# Substitutions in a nanobody directed at a Salipiger SCP domain-containing protein

The binder covered a surface of the Salipiger SCP domain-containing protein that consisted of a strand and the helices and loops around it. The binder was a 125-residue nanobody (VHH), and numbering ran sequentially along each chain shown. All structures and changes in binding were computed, not measured.

Target sequence: MAAGCAVSTSTPEVASQGKSQGNLRLAAAPAPSVSLNDFRTANGRQALKRSPRLQAAAEAHARDMARMGRMTHRGSNGSEVSDRVLQQGYRFGRVAENIAETGRGPDRVMDLWINSPSHRRNMLIKDVTHYGMARNGDYYALVVARRR

Starting nanobody sequence: QVQLQESGGGLVQPGGSLRLSCAASGFNPNIVEQSWVRQAPGEGREWVSYIRIKTGSTYYADSVKGRFTIARDNVKNTLYLLMDSLKSDDTAVYYCARLSLLGSESDSTVFELVWGQGTQVTVSS

Here is the predicted structure of the unmutated complex.
């Protein structure tokens, strides 16, 4: 059973916006009830800093998945997360990626990842320091990494 | 679980040459990059050279350009560093490293850097 009723506590105004198609994305999207960093600190991990380079990689892949209509780690150009992050100039020693497809919004994505052992493991990697997280349509990408 | 083991280090006079080898054993799918990294006593790590597997592109640190060559032998699963015109400043422990897929599922994946044990190179007259 999802914790939907228990997670129905009201949240303040959501600041995240999708800007890819102008006016259709001006409405505020609901914030997830648990952020990545909330989840990490609740589990004894350090909060991550958002990296513009990882953010760009995550945004590009979410957009690519939306264009393909497919949830897949492999980009339409054959790239893996490793390639996308290196291409942005982020020289990593570790990188991990979670992806998701859902029309039910960011709370559903967090719920799916938290309750999946492999996704939860990626969210709780001890030695990562940076993240990027993006949505395009129903497609989501989270990238976490540390420099080498 | 991949294991990397360097060999070919030793004592050499300035101007000499060495060839380092890095043998890999164990399962290691989807290699992104293979590298040589060195560390002199009391200093940080210096990325000496790497080769990007998908494209074959190479990088060399300015300190070694024109003197060192990175090469792969795909049949033997071995990475090489050919070092010519060695100088005292090249004295260090040399590590091979490999950036590769650790695990992948349909909607989660991890890549990481794996290190060898190191081999000592000493350039001394």
């Amino acid at each position: 059973m999802a914790a939907g009723c228990a997670v129905s506590t009201s949240t303040p105004e959501v600041a995240s916006q999708g800007k890819s198609q102008g006016n259709l994305r001006l409405a505020a999207a609901p914030a997830p009830s648990v952020s990545l960093n909330d989840f990490r600190t609740a589990n004894g991990r350090q909060a991550l800093k958002r990296s513009p380079r990882l953010q760009a990689a995550a945004e590009a892949h979410a957009r690519d998945m939306a264009r393909m209509g497919r949830m897949t780690h492999r980009g339409s150009n054959g790239s893996e997360v490793s390639d996308r992050v290196l291409q942005q100039g982020y020289r990593f020693g570790r990188v991990a990626e979670n992806i998701a497809e859902t029309g039910r919004g960011p709370d559903r994505v967090m719920d799916l990842w938290i309750n999946s052992p492999s996704h939860r493991r990626n969210m709780l990697i001890k030695d990562v320091t940076h993240y990027g997280m993006a949505r395009n349509g129903d497609y989501y990408a989270l990238v976490v990494a540390r420099r080498r | 679980q991949v294991q990397l083991q360097e060999s070919g280090g030793g004592l050499v006079q300035p101007g000499g040459s060495l060839r380092l080898s890095c043998a890999a054993s164990g399962f290691n799918p989807n290699i992104v990059e293979q590298s040589w990294v060195r560390q002199a006593p009391g200093e940080g790590r210096e990325w000496v050279s790497y080769i990007r597997i998908k494209t074959g592109s190479t990088y060399y640190a300015d300190s070694v350009k024109g003197r060192f060559t990175i090469a792969r032998d795909n049949v033997k699963n071995t990475l090489y560093l050919l070092m010519d015109s060695l100088k005292s400043d090249d004295t260090a422990v040399y590590y091979c490293a490999r950036l590769s897929l650790l695990g992948s599922e349909s909607d989660s994946t991890v890549f990481e850097l794996v290190w060898g044990q190191g081999t000592q190179v000493t350039v001394s007259s």

In the starting model, binder CDR3 residues 107 to 113 lay along the strand, making backbone hydrogen bonds with target Ile99, Glu97, Val95 and Gly93. CDR1, CDR2 and the framework met an adjacent patch that included target Asp83, Leu86, Arg91 and Arg148. Each mutant was built on the running best, initially this design.

## Ser108 to Gln and Phe111 to Leu

Changing Ser108 to Gln and Phe111 to Leu in CDR3 gave a worse predicted binder. Ser108 had hydrogen-bonded to target Ser118, and Phe111 had rested against target Glu80, Val81, Ser82, Phe92 and Val95. The mutant could not be placed reliably, and the effects of the two substitutions could not be separated.

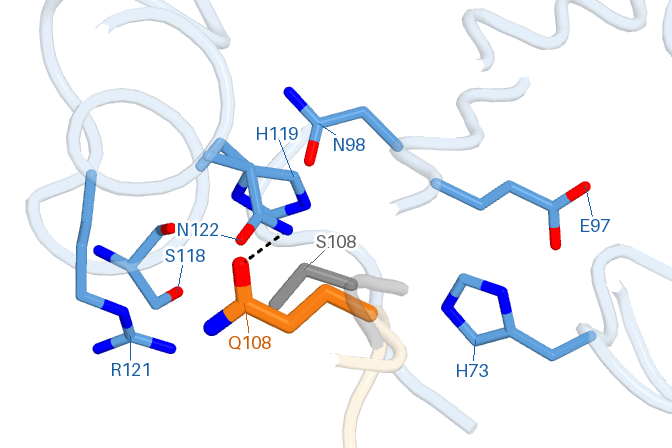
Binder Ser108 (gray) to Gln (orange), with target residues including His73, Ser118 and His119 in blue. Only one of the repeated predictions is pictured each time, with dashes for its possible hydrogen bonds; some don't hold up in repeat predictions, and the text doesn't count them.

## Glu112 to Arg

The Glu112 to Arg mutant was predicted to underperform the running best by a wide margin. This CDR3 glutamate had formed a salt bridge with target Arg94. No dependable pose emerged, but the charge reversal plausibly replaced attraction with repulsion.

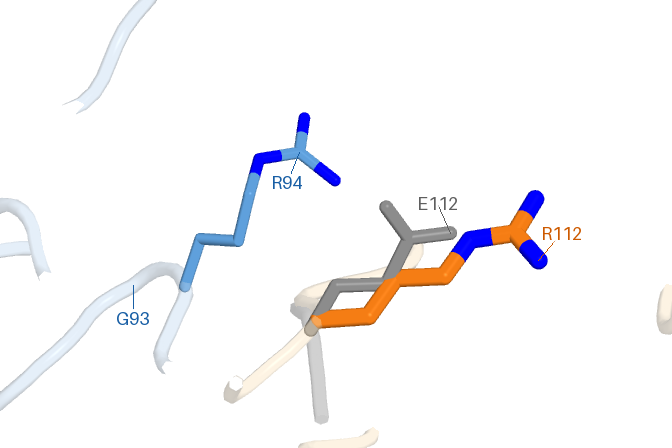
Binder Glu112 to Arg, laid onto the earlier design's pose, with target Gly93 and Arg94.

## Phe111 to His

With Phe111 changed to His, predicted affinity fell far below that of the running best. The phenyl ring had occupied a largely nonpolar site involving target Val81, Phe92 and Val95. The smaller, more polar imidazole probably suited it poorly, although the mutant's placement was uncertain.

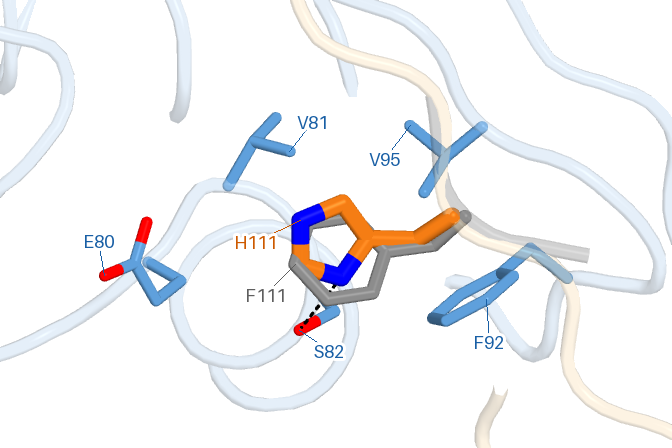
Binder Phe111 to His, with target Val81, Phe92 and Val95.

## Tyr50 to Asp

In the modelled complex, the Tyr50 to Asp mutant bound much less favorably than the running best. The CDR2 tyrosine had lain against target Arg91, and the new contacts could not be assigned. A short acid apparently could not replace the ring's broad surface, even beside a positive residue.

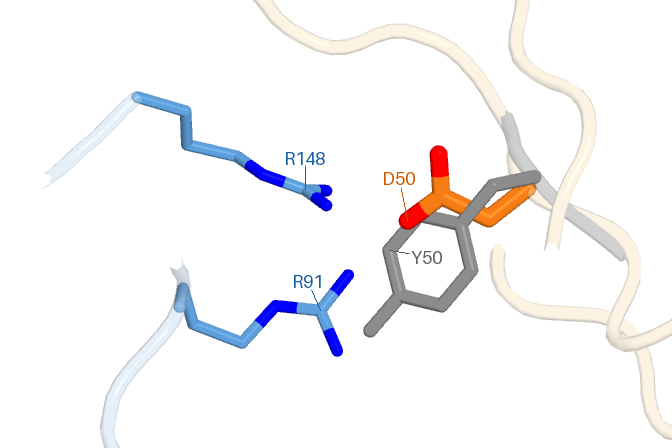
Binder Tyr50 to Asp, laid onto the earlier design's pose, with target Arg91 and Arg148.

## Thr109 to Val

Between the running best and the Thr109 to Val mutant, the better predicted binder was the mutant, which was carried forward. This CDR3 position kept its contact with target His73 and its backbone pairing with target Glu97, but lost a backbone hydrogen bond to target Asn122. Valine has a methyl in place of threonine's hydroxyl, suggesting that the site preferred a compact nonpolar group.

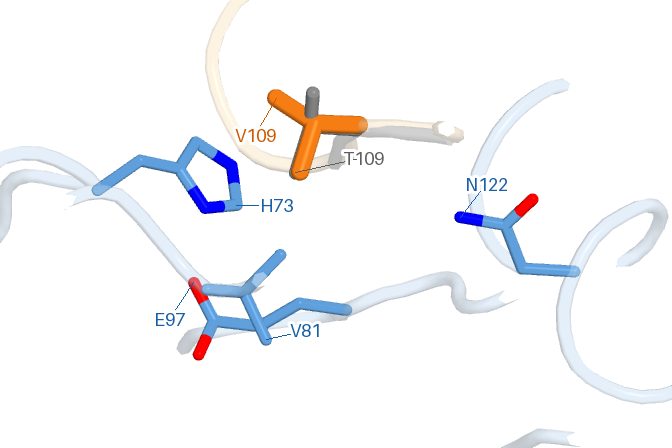
Binder Thr109 to Val, with target His73, Val81, Glu97 and Asn122.

## Glu105 to Thr

For the Glu105 to Thr mutant, binding was predicted to improve greatly, and it became the running best. The CDR3 glutamate had made a hydrogen bond with target Ser118 and a salt bridge with target Arg121, whereas threonine only grazed target His73 and Ser118. Binder Val109 gained contact with target Glu97, and binder Asp107 lost a backbone hydrogen bond to target His73. These contacts did not readily explain so large a gain.

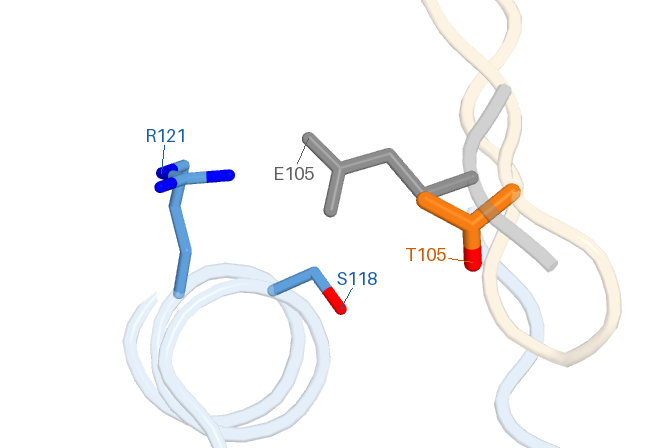
Binder Glu105 to Thr, with target Ser118 and Arg121.

## Ser108 to Thr and Leu113 to Met

Changing Ser108 to Thr and Leu113 to Met in CDR3 gave a better predicted binder, and both substitutions were kept. Threonine lost serine's hydrogen bond to target Ser118 but still lay against target Ser118 and His119. Methionine reproduced leucine's packing and backbone pairing with target Gly93. An intermittent backbone hydrogen bond between binder Val109 and target Asn122 was lost. This comparison could credit neither substitution alone.

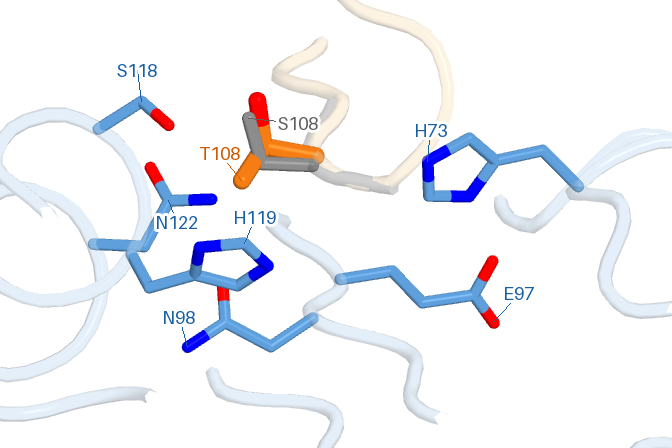
Binder Ser108 to Thr, with target His73, Ser118 and His119.

## Asp107 to His

The Asp107 to His mutant fell well short of the running best in predicted binding. At this CDR3 position, histidine kept the contacts with target Met71 and His119 and added a backbone hydrogen bond to target His73. It still paired with the backbone of target Ile99 but no longer packed against that residue, and binder Glu112 lost its packing with target Arg94. Added bulk or lost charge may have been responsible.

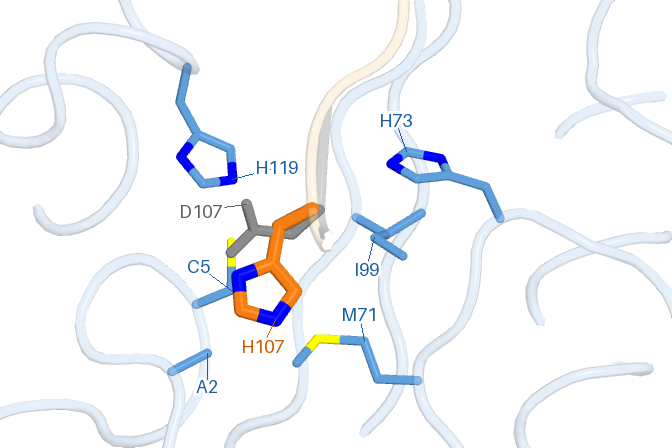
Binder Asp107 to His, with target Met71, His73, Ile99 and His119.

## Val110 to Leu

With Val110 changed to Leu, computed affinity dropped sharply relative to the running best. The CDR3 valine had rested on target Ala96, and leucine reached target Arg94 as well, while binder Val109 regained its backbone bond to target Asn122. The added contacts did not account for the loss. One possibility was that the β-branched valine better supported the extended backbone.

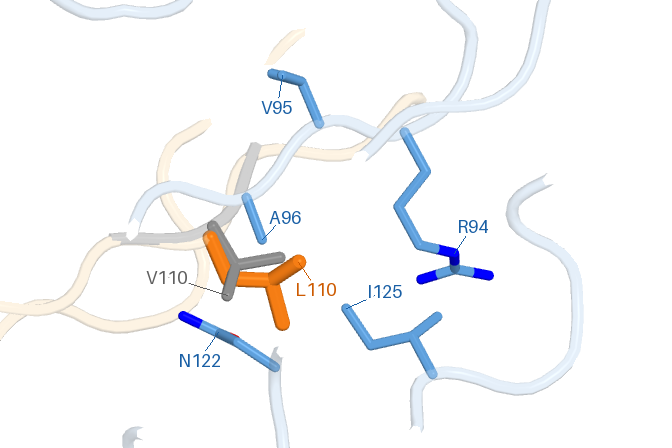
Binder Val110 to Leu, with target Arg94, Ala96 and Asn122.

## Thr108 to Ser

The Thr108 to Ser mutant was modelled as binding less favorably than the running best. Serine restored the hydrogen bond to target Ser118, but binder Glu112 and Met113 lost packing with target Arg94 and Gly93, respectively. Because Met113 remained, this reversion isolated a benefit of threonine, whose extra methyl may have steadied the CDR3 segment.

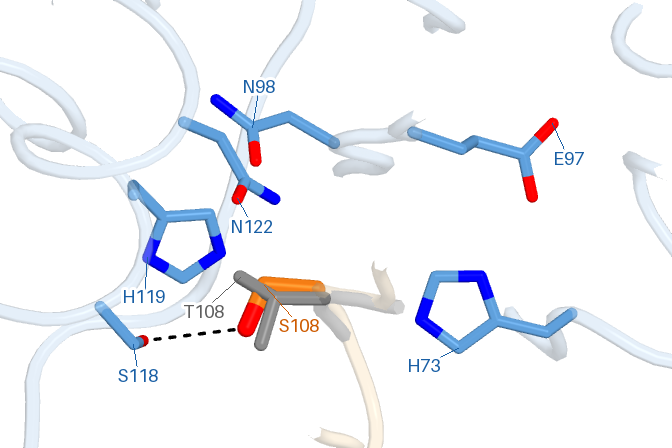
Binder Thr108 to Ser, with target His73, Ser118 and His119.

## Arg52 to Phe

Of the running best and the Arg52 to Phe mutant, the running best was expected to bind better. The CDR2 arginine had leaned on target Leu86, which phenylalanine scarcely reached, and binder Glu112 lost packing with target Arg94. A long, flexible, positive side chain may have been better suited to this spot near target Asp83.

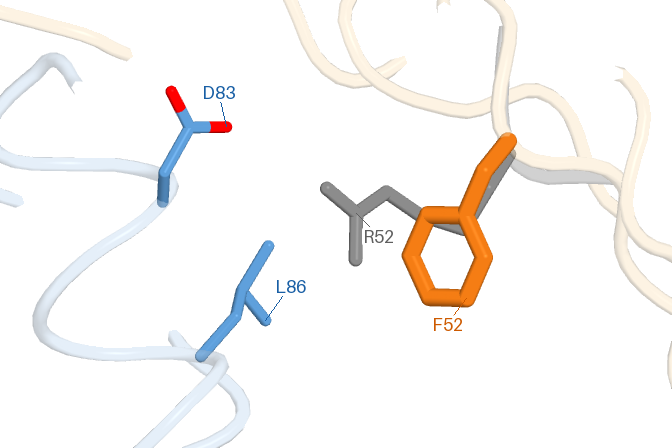
Binder Arg52 to Phe, with target Asp83 and Leu86.

## Val109 to Lys

For the Val109 to Lys mutant, predicted binding deteriorated markedly. Lysine formed a salt bridge with target Glu80 but lost valine's packing against target Glu97. Farther away, binder Glu33 lost its salt bridges with target Arg91 and Arg148, framework Trp47 moved from target Arg148 to Leu86, and framework Arg45 approached the like-charged target Arg91. The new ion pair apparently did not offset these changes.

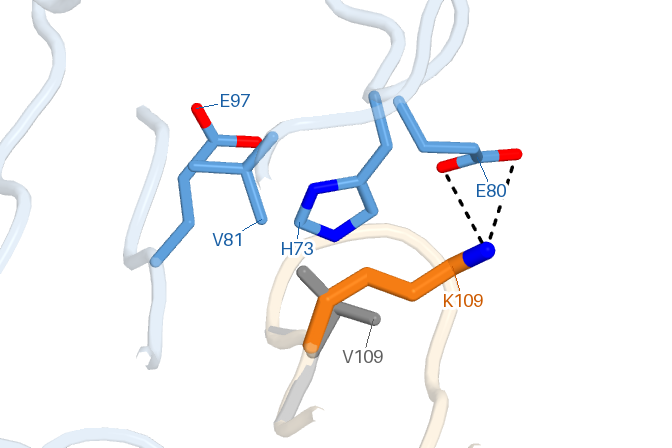
Binder Val109 to Lys, with target His73, Glu80 and Glu97.

## Thr108 to Ser and Phe111 to Leu

Changing Thr108 to Ser and Phe111 to Leu gave a far worse predicted binder. Serine again hydrogen-bonded to target Ser118, while leucine kept only target Val95 among the ring's former partners. Binder Glu33 lost its salt bridges, and the framework contacts rearranged as in the preceding mutant. The serine substitution alone had cost less, which suggested that the underfilled aromatic site added to the loss.

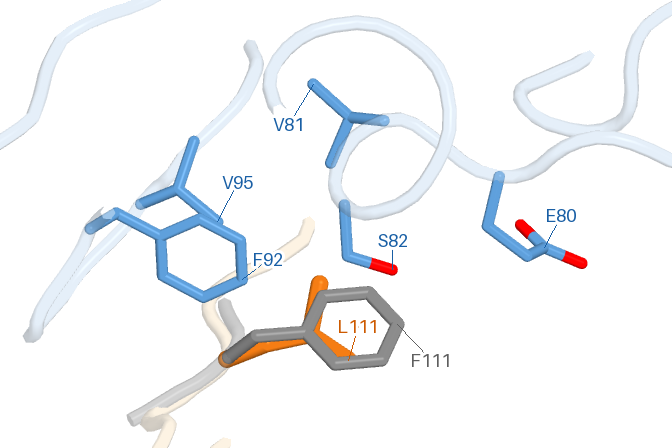
Binder Phe111 to Leu, with target Glu80, Val81, Ser82, Phe92 and Val95.

## Lys54 to Arg and Val109 to Asn

The mutant combining Lys54 to Arg and Val109 to Asn was computed to trail the running best by far. In CDR2, lysine's salt bridge with target Asp83 gave way to an arginine with no lasting contact. Asparagine gained hydrogen bonds to target His73 and, through its backbone, target Asn122, but lost packing against target Glu97. The binder's Glu33 salt bridges also disappeared. Either substitution could have caused the decline.

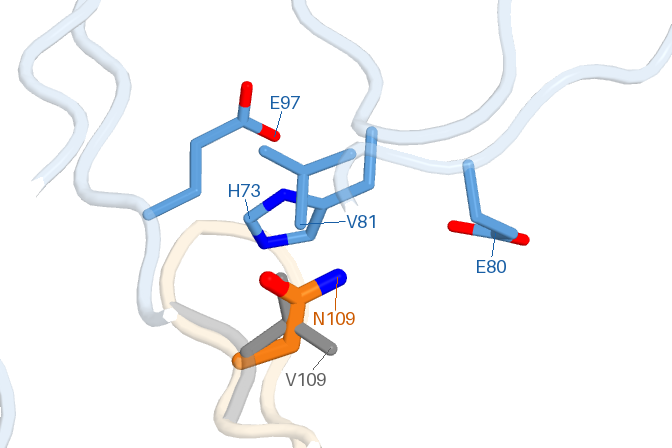
Binder Val109 to Asn, with target His73, Glu80 and Glu97.

## Asp107 to Asn

With Asp107 changed to Asn, predicted affinity decreased greatly relative to the running best. The amide preserved the contacts with target Met71, Ile99 and His119, so local contacts offered no explanation. Elsewhere, binder Glu33 lost its salt bridges and binder Arg45 came close to target Arg148. Taken with the histidine mutant, this suggested that the negative charge at position 107 mattered.

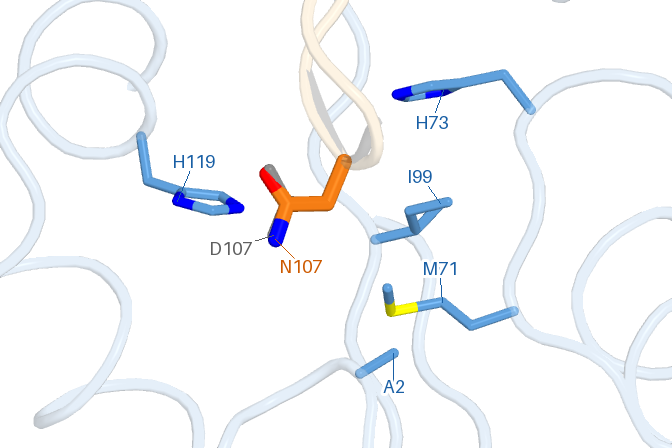
Binder Asp107 to Asn, with target Met71, Ile99 and His119.

## Val110 to Glu

In the computed complex, the Val110 to Glu mutant bound far less favorably than the running best. Glutamate kept contact with target Ala96, reached target Ile125 and formed salt bridges with target Arg94 and Arg121. However, the pose shifted, binder Glu33 lost its salt bridges, and binder Arg45 neared target Arg91 and Arg148. As with leucine, a longer side chain without β-branching seemed to fit poorly.

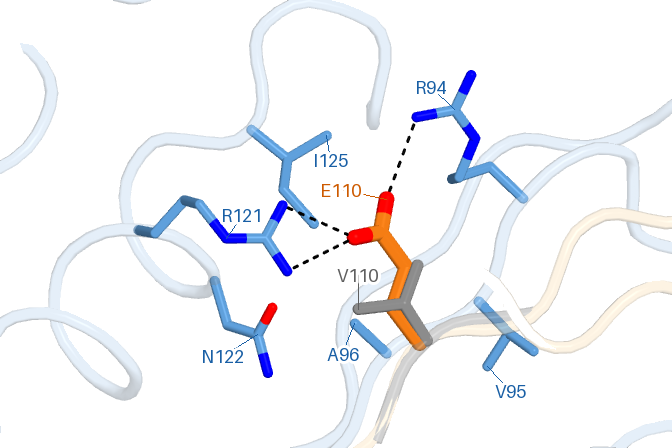
Binder Val110 to Glu, with target Arg94, Ala96, Arg121 and Ile125.

## Glu105 to Thr, Ser108 to Thr, Thr109 to Val and Leu113 to Met combined

The best design overall carried these four CDR3 substitutions. It was predicted to bind far better than the starting nanobody, and its interface was modelled with confidence.

Final nanobody sequence: QVQLQESGGGLVQPGGSLRLSCAASGFNPNIVEQSWVRQAPGEGREWVSYIRIKTGSTYYADSVKGRFTIARDNVKNTLYLLMDSLKSDDTAVYYCARLSLLGSTSDTVVFEMVWGQGTQVTVSS

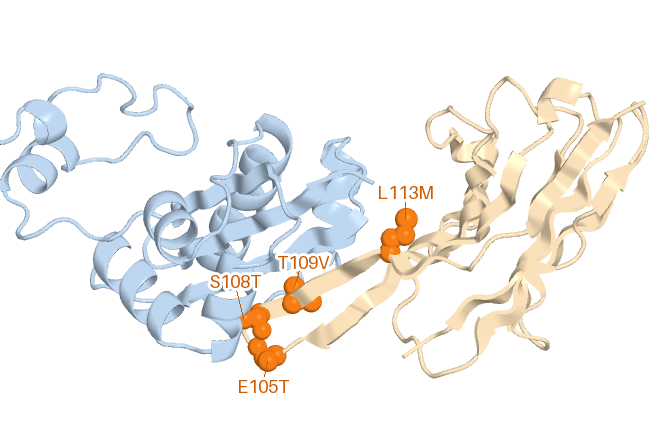
The final complex, with the target in pale blue, the binder in pale orange and side chains differing from the start as orange spheres.

## What the predictions favored

The predictions favored a CDR3 that paired its backbone with the target strand from Gly93 to Ile99. Along that binder segment they preferred a short acid at 107, threonine over serine at 108, and compact nonpolar valines at 109 and 110. They also favored a phenyl ring at 111 against target Val81, Phe92 and Val95, and an acid at 112 opposite target Arg94. Threonine was much preferred to glutamate at 105 despite making little contact, while the separate contribution of Met113 remained unknown.

Outside CDR3, the favored binder kept aromatic Tyr50 against target Arg91 and the long side chain of Arg52 against target Leu86. It also kept salt bridges from Lys54 to target Asp83 and from Glu33 to target Arg91 and Arg148, although neither binder residue was tested alone.

The predictions argued against removing the charge at binder position 107, reversing it at 112, shrinking the aromatic residues at 50 and 111, or lengthening the side chains at 109 and 110. Added salt bridges and hydrogen bonds were poor guides to predicted affinity, particularly when the binder's Glu33 contacts were lost at the same time.